# Mutating a minibinder against a PadR family regulator

The target is a putative PadR family transcriptional regulator from Symbiobacterium. Its binding site runs along a helix near the C-terminus, where hydrophobic side chains lie between charged ones, and takes in a few residues near the N-terminus.

Target sequence: MYRFVEPVVLFALKRKGESHGYDLAGVVRECALTESEIERASLYRTLKHLEAAGHVTSRWEADQSGPARRLYRLTESGEQYLGEWVETLDRLSQAMARFVAEARSLGEDSR

Starting binder, 66 residues: SPDEEVAEDLLELPADIVKKSGNELLTKKHEEMLKRVEETKDAKEKADIAMDFFANIPRIIAESQQ

Structure prediction before any mutation:
Amino acid sequence: MYRFVEPVVLFALKRKGESHGYDLAGVVRECALTESEIERASLYRTLKHLEAAGHVTSRWEADQSGPARRLYRLTESGEQYLGEWVETLDRLSQAMARFVAEARSLGEDSR
Amino acid sequence: SPDEEVAEDLLELPADIVKKSGNELLTKKHEEMLKRVEETKDAKEKADIAMDFFANIPRIIAESQQ
Repeated sequence: MYRFVEPVVLFALKRKGESHGYDLAGVVRECALTESEIERASLYRTLKHLEAAGHVTSRWEADQSGPARRLYRLTESGEQYLGEWVETLDRLSQAMARFVAEARSLGEDSR
Repeated sequence: SPDEEVAEDLLELPADIVKKSGNELLTKKHEEMLKRVEETKDAKEKADIAMDFFANIPRIIAESQQ
């Protein structure tokens, strides 16, 4: 589950809309599927890959005295890609449910 | 692709468990699954094959105990 950083990032962008990387890091931690923290470097690496694939776009927001910050948003292609992730994860969850149901049935103990 | 990433995870995740189990039938079924995935080019099909093997692990173990 910690290996599925892409769907969490895509979901966070869909949920929040256009967001800074800092705000995304917070949402991704809240939506993390495991106890393991998603490293900030992994988040930005995933954003770069998603942007290169056309699923995410960004723009610089230069204001005030601070360093320029990037605003990320989901593209139409990114919406479709998140849908593909949801479909794949749905099939995976069904396989896991079958495993659990089978294991409980076989492991049932009258003792 | 999402299907390809899931397939890779499900090919590797159970391998250590299968080896440590010492279960001959489970090992054989795992090898059959790997061969079918290797022969398949479609990412969705690879993922479905791997998911099906994963779902059947308890059944395979039960069969080996009879």

The binder meets this site with its first and third helices. All structures and outcomes here come from computational prediction, and none from measurement.

## Trial 1: Lys44Arg

Binder Lys44, in helix 3, rests against target Arg91, another positive residue. Is Lys44Arg predicted to compromise binding relative to the starting design?

No, it roughly matches it. Arginine keeps both the contact and the like-charge pairing, which may be why little changes. Lysine stays.

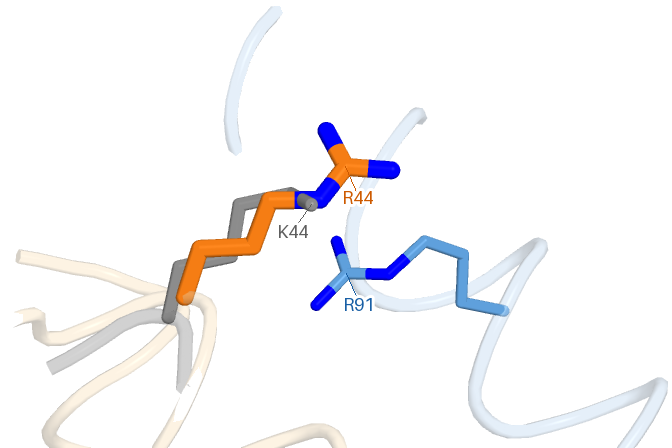
Lys44Arg beside target Arg91, with the old side chain gray, the new one orange and the target blue. Here and below, any dashes link polar atoms that lie close in one sampled model; the text counts only contacts that most of the models share.

## Trial 2: Val6Leu

Binder Val6, in helix 1, nestles against target Phe4, Thr88 and Leu92. Is Val6Leu predicted to bind more tightly or more loosely than the starting design?

More loosely. The binder can no longer be placed reliably, so its contacts are unknown. Leucine is also hydrophobic, but its extra carbon may crowd a space that suits valine.

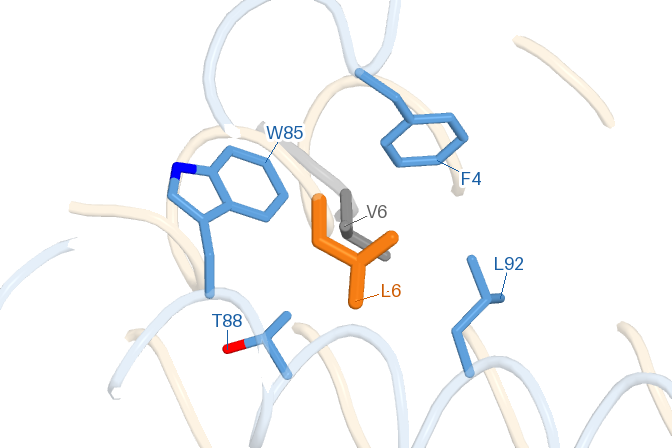
Val6Leu with target Phe4, Trp85, Thr88 and Leu92.

## Trial 3: Asp9Pro

Binder Asp9, in helix 1, touches target Arg3 and Phe4 and forms a salt bridge with that arginine. How does Asp9Pro stack up against the start on predicted binding?

Roughly level, and it is not kept. Proline retains only the contact with Arg3, without the charge pairing, which suggests that this salt bridge brings little net benefit.

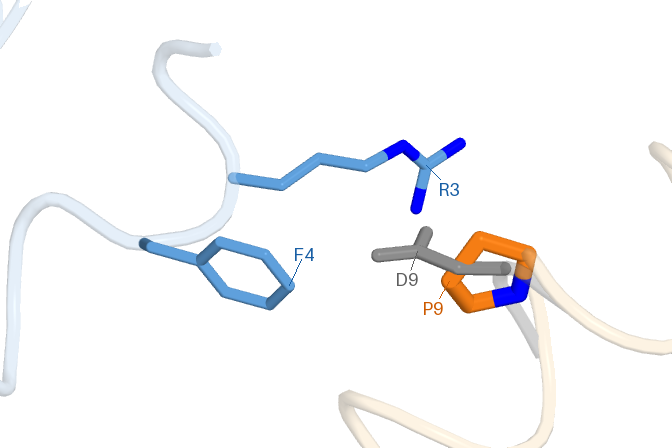
Asp9Pro with target Arg3 and Phe4.

## Trial 4: Leu10Ala

Binder Leu10, in helix 1, leans on target Leu92. Does Leu10Ala compromise modelled binding relative to the start?

Yes, it does, and the arrangement of the complex becomes uncertain. Alanine is probably too short to maintain the hydrophobic contact.

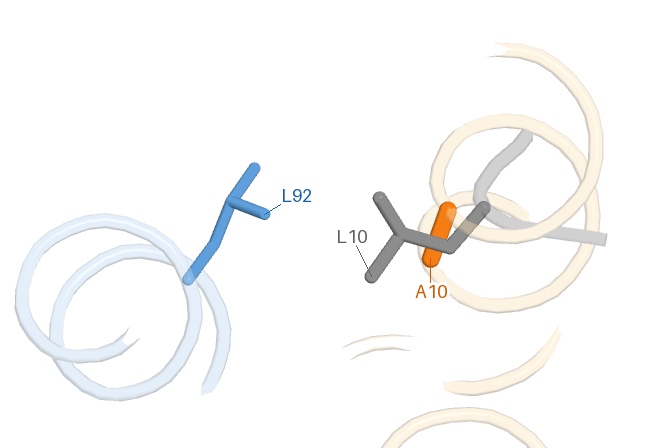
Leu10Ala beside target Leu92.

## Trial 5: Pro2Thr and Met51Glu

Binder Pro2, at the start of helix 1, sits against target Tyr81, Glu84, Trp85 and Thr88. Binder Met51, in helix 3, lies across target Arg91, Leu92 and Ala95. With Pro2Thr and Met51Glu, is predicted binding tighter or looser than at the start?

Far looser, with no dependable placement of the binder. Losing the proline ring or putting a charge against Leu92 could each be costly, but this trial cannot separate them.

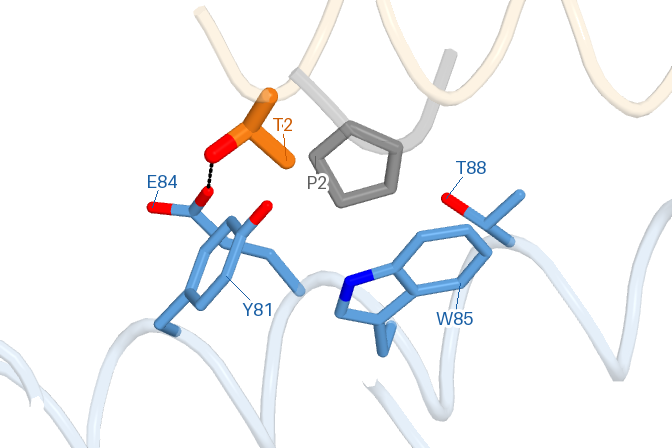
Pro2Thr with target Tyr81, Glu84, Trp85 and Thr88.

## Trial 6: Asp3His and Met51Gln

Binder Asp3, in helix 1, makes a hydrogen bond to target Thr88 and a salt bridge with target Arg91, which binder Met51 also touches. How does Asp3His with Met51Gln compare with the start on computed binding?

Far behind, and the new contacts cannot be read. Histidine gives up a negative charge, while glutamine brings a polar amide to a hydrophobic patch. Either or both may be responsible.

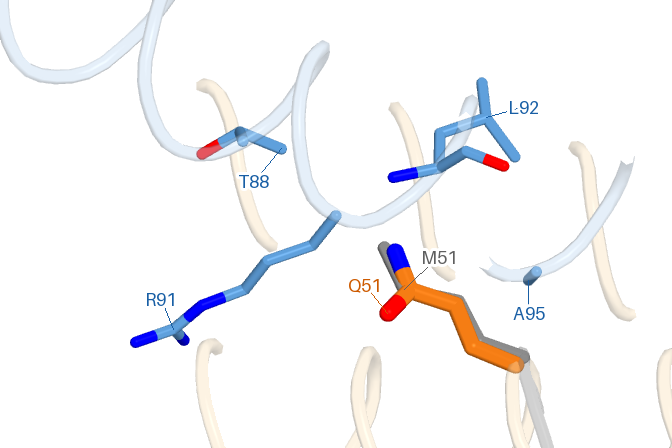
Met51Gln with target Thr88, Arg91, Leu92 and Ala95.

## Trial 7: Met51Ile

Here binder Met51, which covers target Arg91, Leu92 and Ala95, changes alone. Is Met51Ile expected to compromise binding relative to the start?

Yes, severely, and no trustworthy complex emerges. Being hydrophobic is apparently not enough here. Isoleucine branches close to the backbone and may lack the reach and flexibility that let methionine fit.

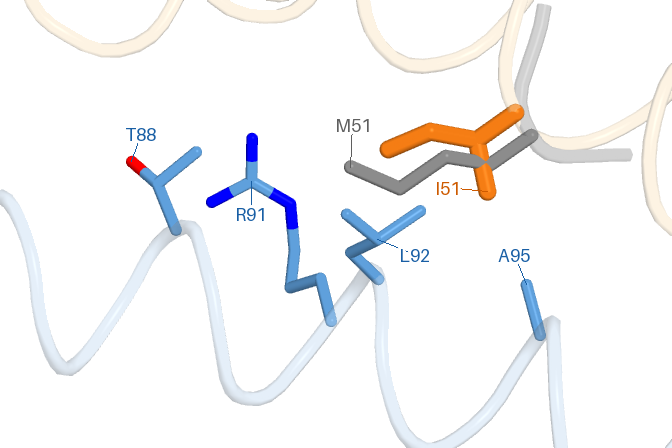
Met51Ile with target Thr88, Arg91, Leu92 and Ala95.

## Trial 8: Glu5Ser

Binder Glu5, in helix 1, touches target Trp85 and lies near the like charge of target Glu6. Is Glu5Ser modelled as a tighter or a looser binder than the start?

Neither; predicted affinity is about equal, and glutamate stays. Serine still meets Trp85 and removes the like-charge pairing, but binder Val6 loses target Phe4, and binder Asp9 loses its contact and salt bridge with target Arg3. These effects may cancel.

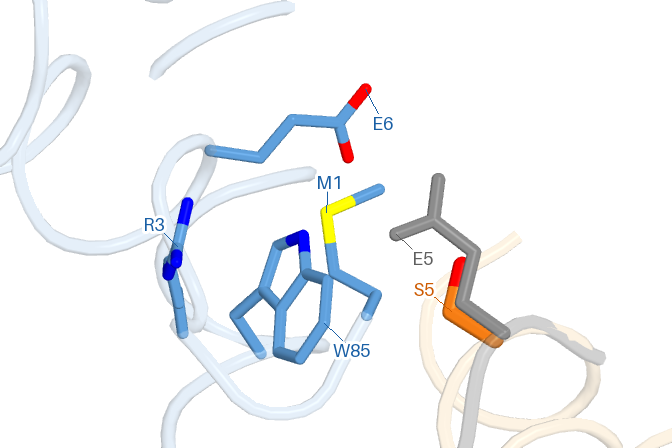
Glu5Ser with target Met1, Arg3, Glu6 and Trp85.

## Trial 9: Met51Phe and Arg59Lys

Binder Met51 covers the patch around target Leu92, and binder Arg59, farther along helix 3, forms a salt bridge with target Glu102. Where does Met51Phe with Arg59Lys stand against the start on predicted binding?

Behind it, with the binder's position unresolved. Lysine preserves the charge, so the rigid phenylalanine ring is the likelier cause, though neither mutation is isolated.

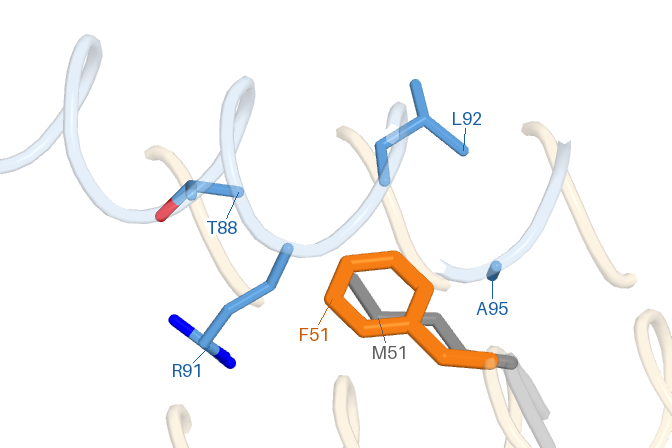
Met51Phe with target Thr88, Arg91, Leu92 and Ala95.

## Trial 10: Pro2Ile

The ring of binder Pro2 meets target Tyr81, Glu84, Trp85 and Thr88. Does Pro2Ile compromise computed binding relative to the start?

Yes, and the complex is too uncertain to show new contacts. Proline suits the start of a helix, and its compact ring may fit the aromatic side chains better than isoleucine does.

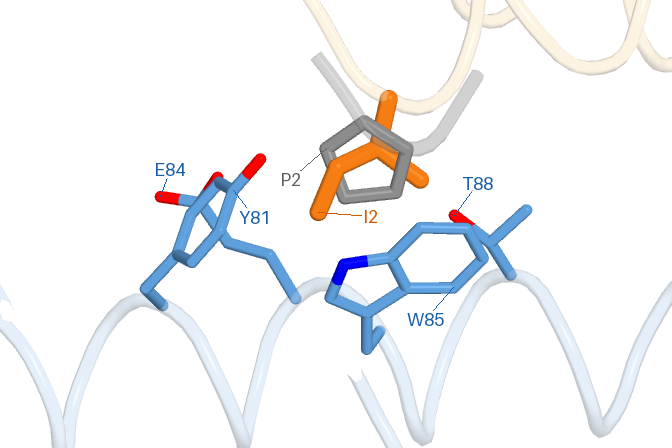
Pro2Ile with target Tyr81, Glu84, Trp85 and Thr88.

## Trial 11: Val6Phe and Arg59His

Binder Val6 fits against target Phe4, Thr88 and Leu92, while binder Arg59 pairs with target Glu102. Do Val6Phe and Arg59His make predicted binding tighter or looser than at the start?

Much looser, without a reliable bound structure. Phenylalanine may be too bulky, and the mostly neutral histidine is a poor salt bridge partner. Their shares of the loss are unknown.

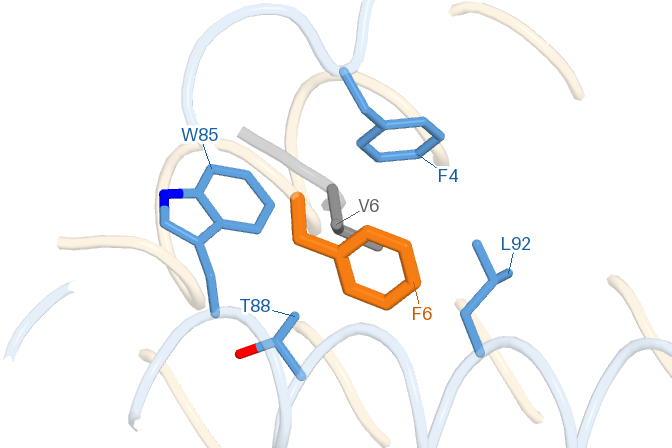
Val6Phe with target Phe4, Trp85, Thr88 and Leu92.

## Trial 12: Val6Trp

Binder Val6, beside target Phe4, Thr88 and Leu92, now takes the largest side chain. How does Val6Trp stack up against the start on modelled binding?

Far behind. The binder finds no convincing position. The loss exceeds that with leucine, as would be expected if space here is limited.

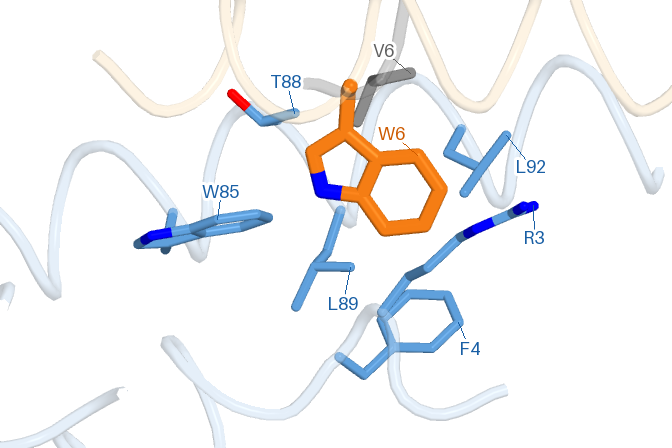
Val6Trp with target Arg3, Phe4, Trp85, Thr88, Leu89 and Leu92.

## Trial 13: Ala55Arg

Binder Ala55, in helix 3, lies against target Ala95 and Arg98. Is Ala55Arg predicted to compromise binding relative to the start?

Yes, it is. The new contacts are uncertain, but a long, positive side chain could hold the helices apart or repel Arg98.

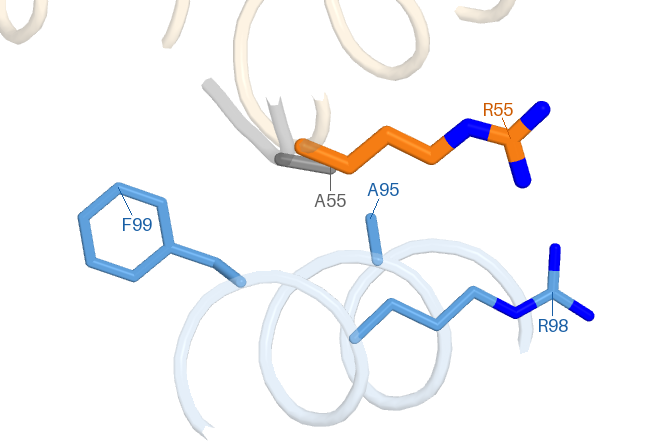
Ala55Arg with target Ala95, Arg98 and Phe99.

## Trial 14: Val6Met and Met51Thr

Binder Val6 and Met51 reach target Leu92 from different helices. With Val6Met and Met51Thr, is the design expected to bind more tightly or more loosely than the start?

More loosely, and its placement is in doubt. One side chain grows while the other shrinks and becomes more polar, and either could disturb the fit around Leu92.

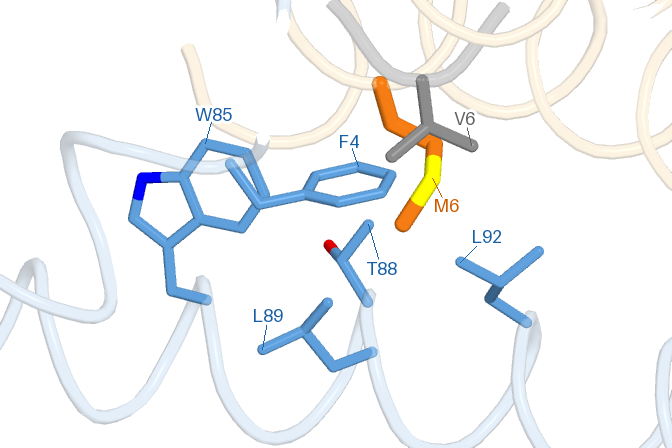
Val6Met with target Phe4, Trp85, Thr88, Leu89 and Leu92.

## Trial 15: Ala7Leu

Binder Ala7, in helix 1, makes no consistent contact with the target. How does Ala7Leu compare on predicted binding with the start, still the best design so far?

It comes out ahead and is carried forward. Leucine has no lasting target contact either, so the contacts do not explain the gain. It might stabilize the binder's own fold.

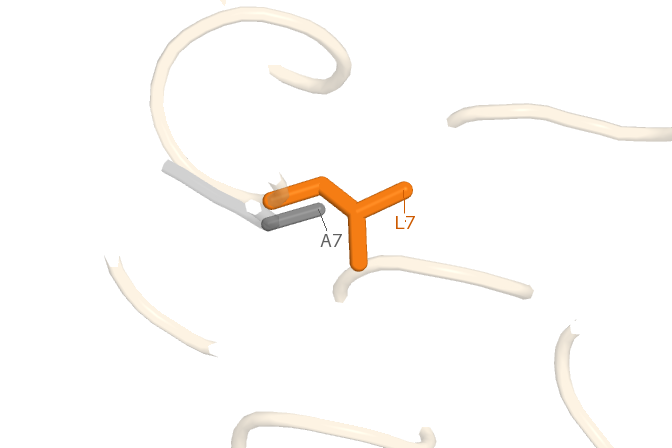
Ala7Leu, with no target residue close enough to draw.

## Trial 16: Asp9Phe and Ser64Gly

In the Ala7Leu design, binder Asp9 touches target Arg3 and forms a salt bridge with it. Binder Ser64, late in helix 3, has no regular target partner. Do Asp9Phe and Ser64Gly compromise predicted binding relative to that design?

No, they improve it greatly, and both join Ala7Leu in the best design so far. Binder Phe9 touches target Arg3, Phe4, Leu92 and Met96. Binder Glu5 now rests on target Phe4 and hydrogen bonds to its backbone, while binder Asp3 loses its hydrogen bond to target Thr88. The ring plausibly fills a hydrophobic patch that aspartate left open, though a contribution from Ser64Gly cannot be excluded.

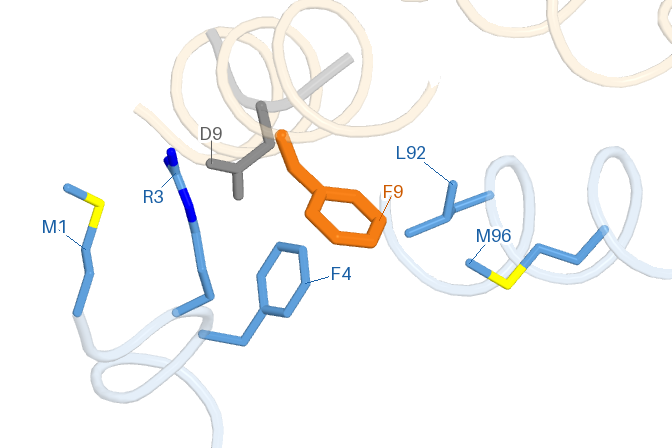
Asp9Phe with target Met1, Arg3, Phe4, Leu92 and Met96.

## Trial 17: Asp3Asn

Binder Asp3 still has its salt bridge with target Arg91. Is Asp3Asn modelled as a tighter or a looser binder than the best design so far?

Neither; it is about level, and aspartate stays. Asparagine hydrogen bonds to Arg91, which may make up for the lost charge pairing.

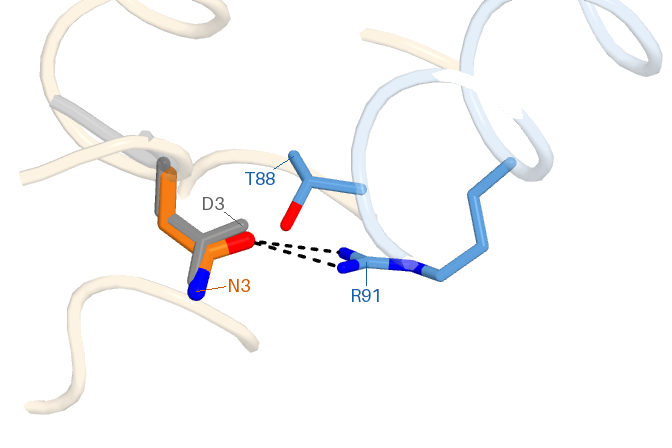
Asp3Asn with target Thr88 and Arg91.

## Trial 18: Pro2Ile

Binder Pro2 still meets target Tyr81, Glu84, Trp85 and Thr88. Made in the best design so far, how does Pro2Ile stack up against it on computed binding?

Behind it. Isoleucine touches the same residues, but binder Val6 loses target Leu92 and binder Ala55 loses target Ala95. The replacement may shift how the whole binder sits.

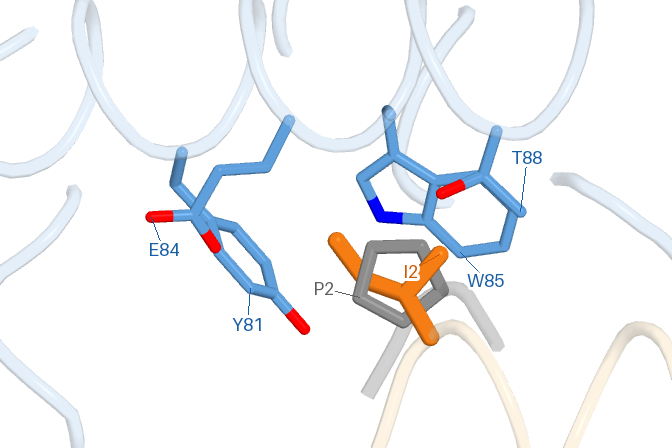
Pro2Ile with target Tyr81, Glu84, Trp85 and Thr88.

## Trial 19: Val6Met and Ala62Ile

Binder Val6 contacts target Phe4, Thr88 and Leu92, and binder Ala62, in helix 3, contacts target Leu106. Do Val6Met and Ala62Ile compromise predicted binding relative to the best design so far?

Yes, they do. Both positions keep their partners and methionine also reaches target Leu89, but binder Leu10 parts from target Leu92. Extra bulk at either position may disturb the packing elsewhere.

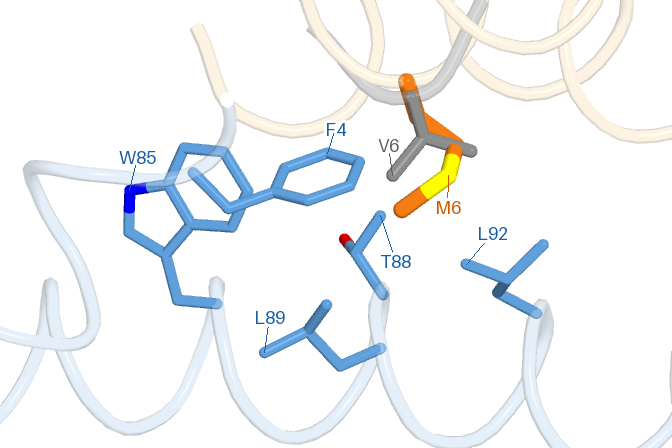
Val6Met with target Phe4, Trp85, Thr88, Leu89 and Leu92.

## The final design and what the target wants

The best design overall carries Ala7Leu, Asp9Phe and Ser64Gly, and is predicted to bind far better than the start.

Final sequence: SPDEEVLEFLLELPADIVKKSGNELLTKKHEEMLKRVEETKDAKEKADIAMDFFANIPRIIAEGQQ

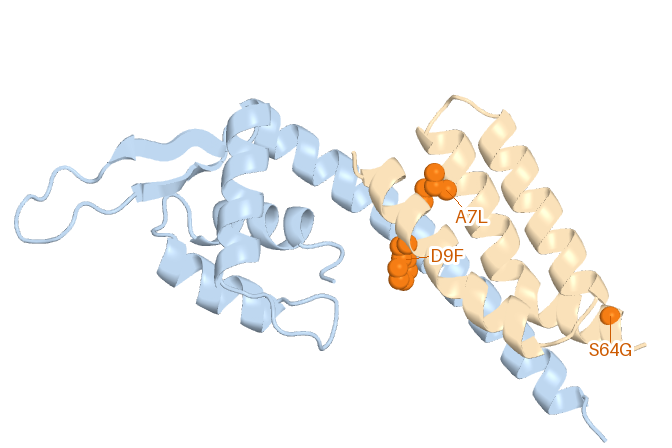
The final complex, with the target pale blue, the binder pale orange and the side chains that differ from the start as orange spheres.

The predictions favor a closely fitted hydrophobic core around target Phe4, Leu92 and Met96. On the binder, that means a small valine at 6, leucine at 10, a flexible methionine at 51 and phenylalanine at 9, the last tested only alongside Gly64. They also favor proline at 2, alanine at 55 and, away from the contacts, leucine at 7.

Binder Phe54, Ile57 and Pro58 cover target Phe99 in the model, though no trial tests them. Salt bridges line the core: binder Glu8 and Glu12 pair with target Arg3, binder Asp3 and Asp48 with target Arg91, binder Asp52 with target Arg98, and binder Arg59 with target Glu102. The polar edge appears more forgiving, since single mutations at binder positions 3, 5 and 44 leave predicted binding about level.

The predictions argue against enlarging binder Val6, trimming Leu10, replacing Pro2, putting a long positive side chain at 55, or exchanging Met51 for isoleucine. Polar, charged and aromatic replacements for Met51 also look unfavorable, although that evidence comes only from paired mutations.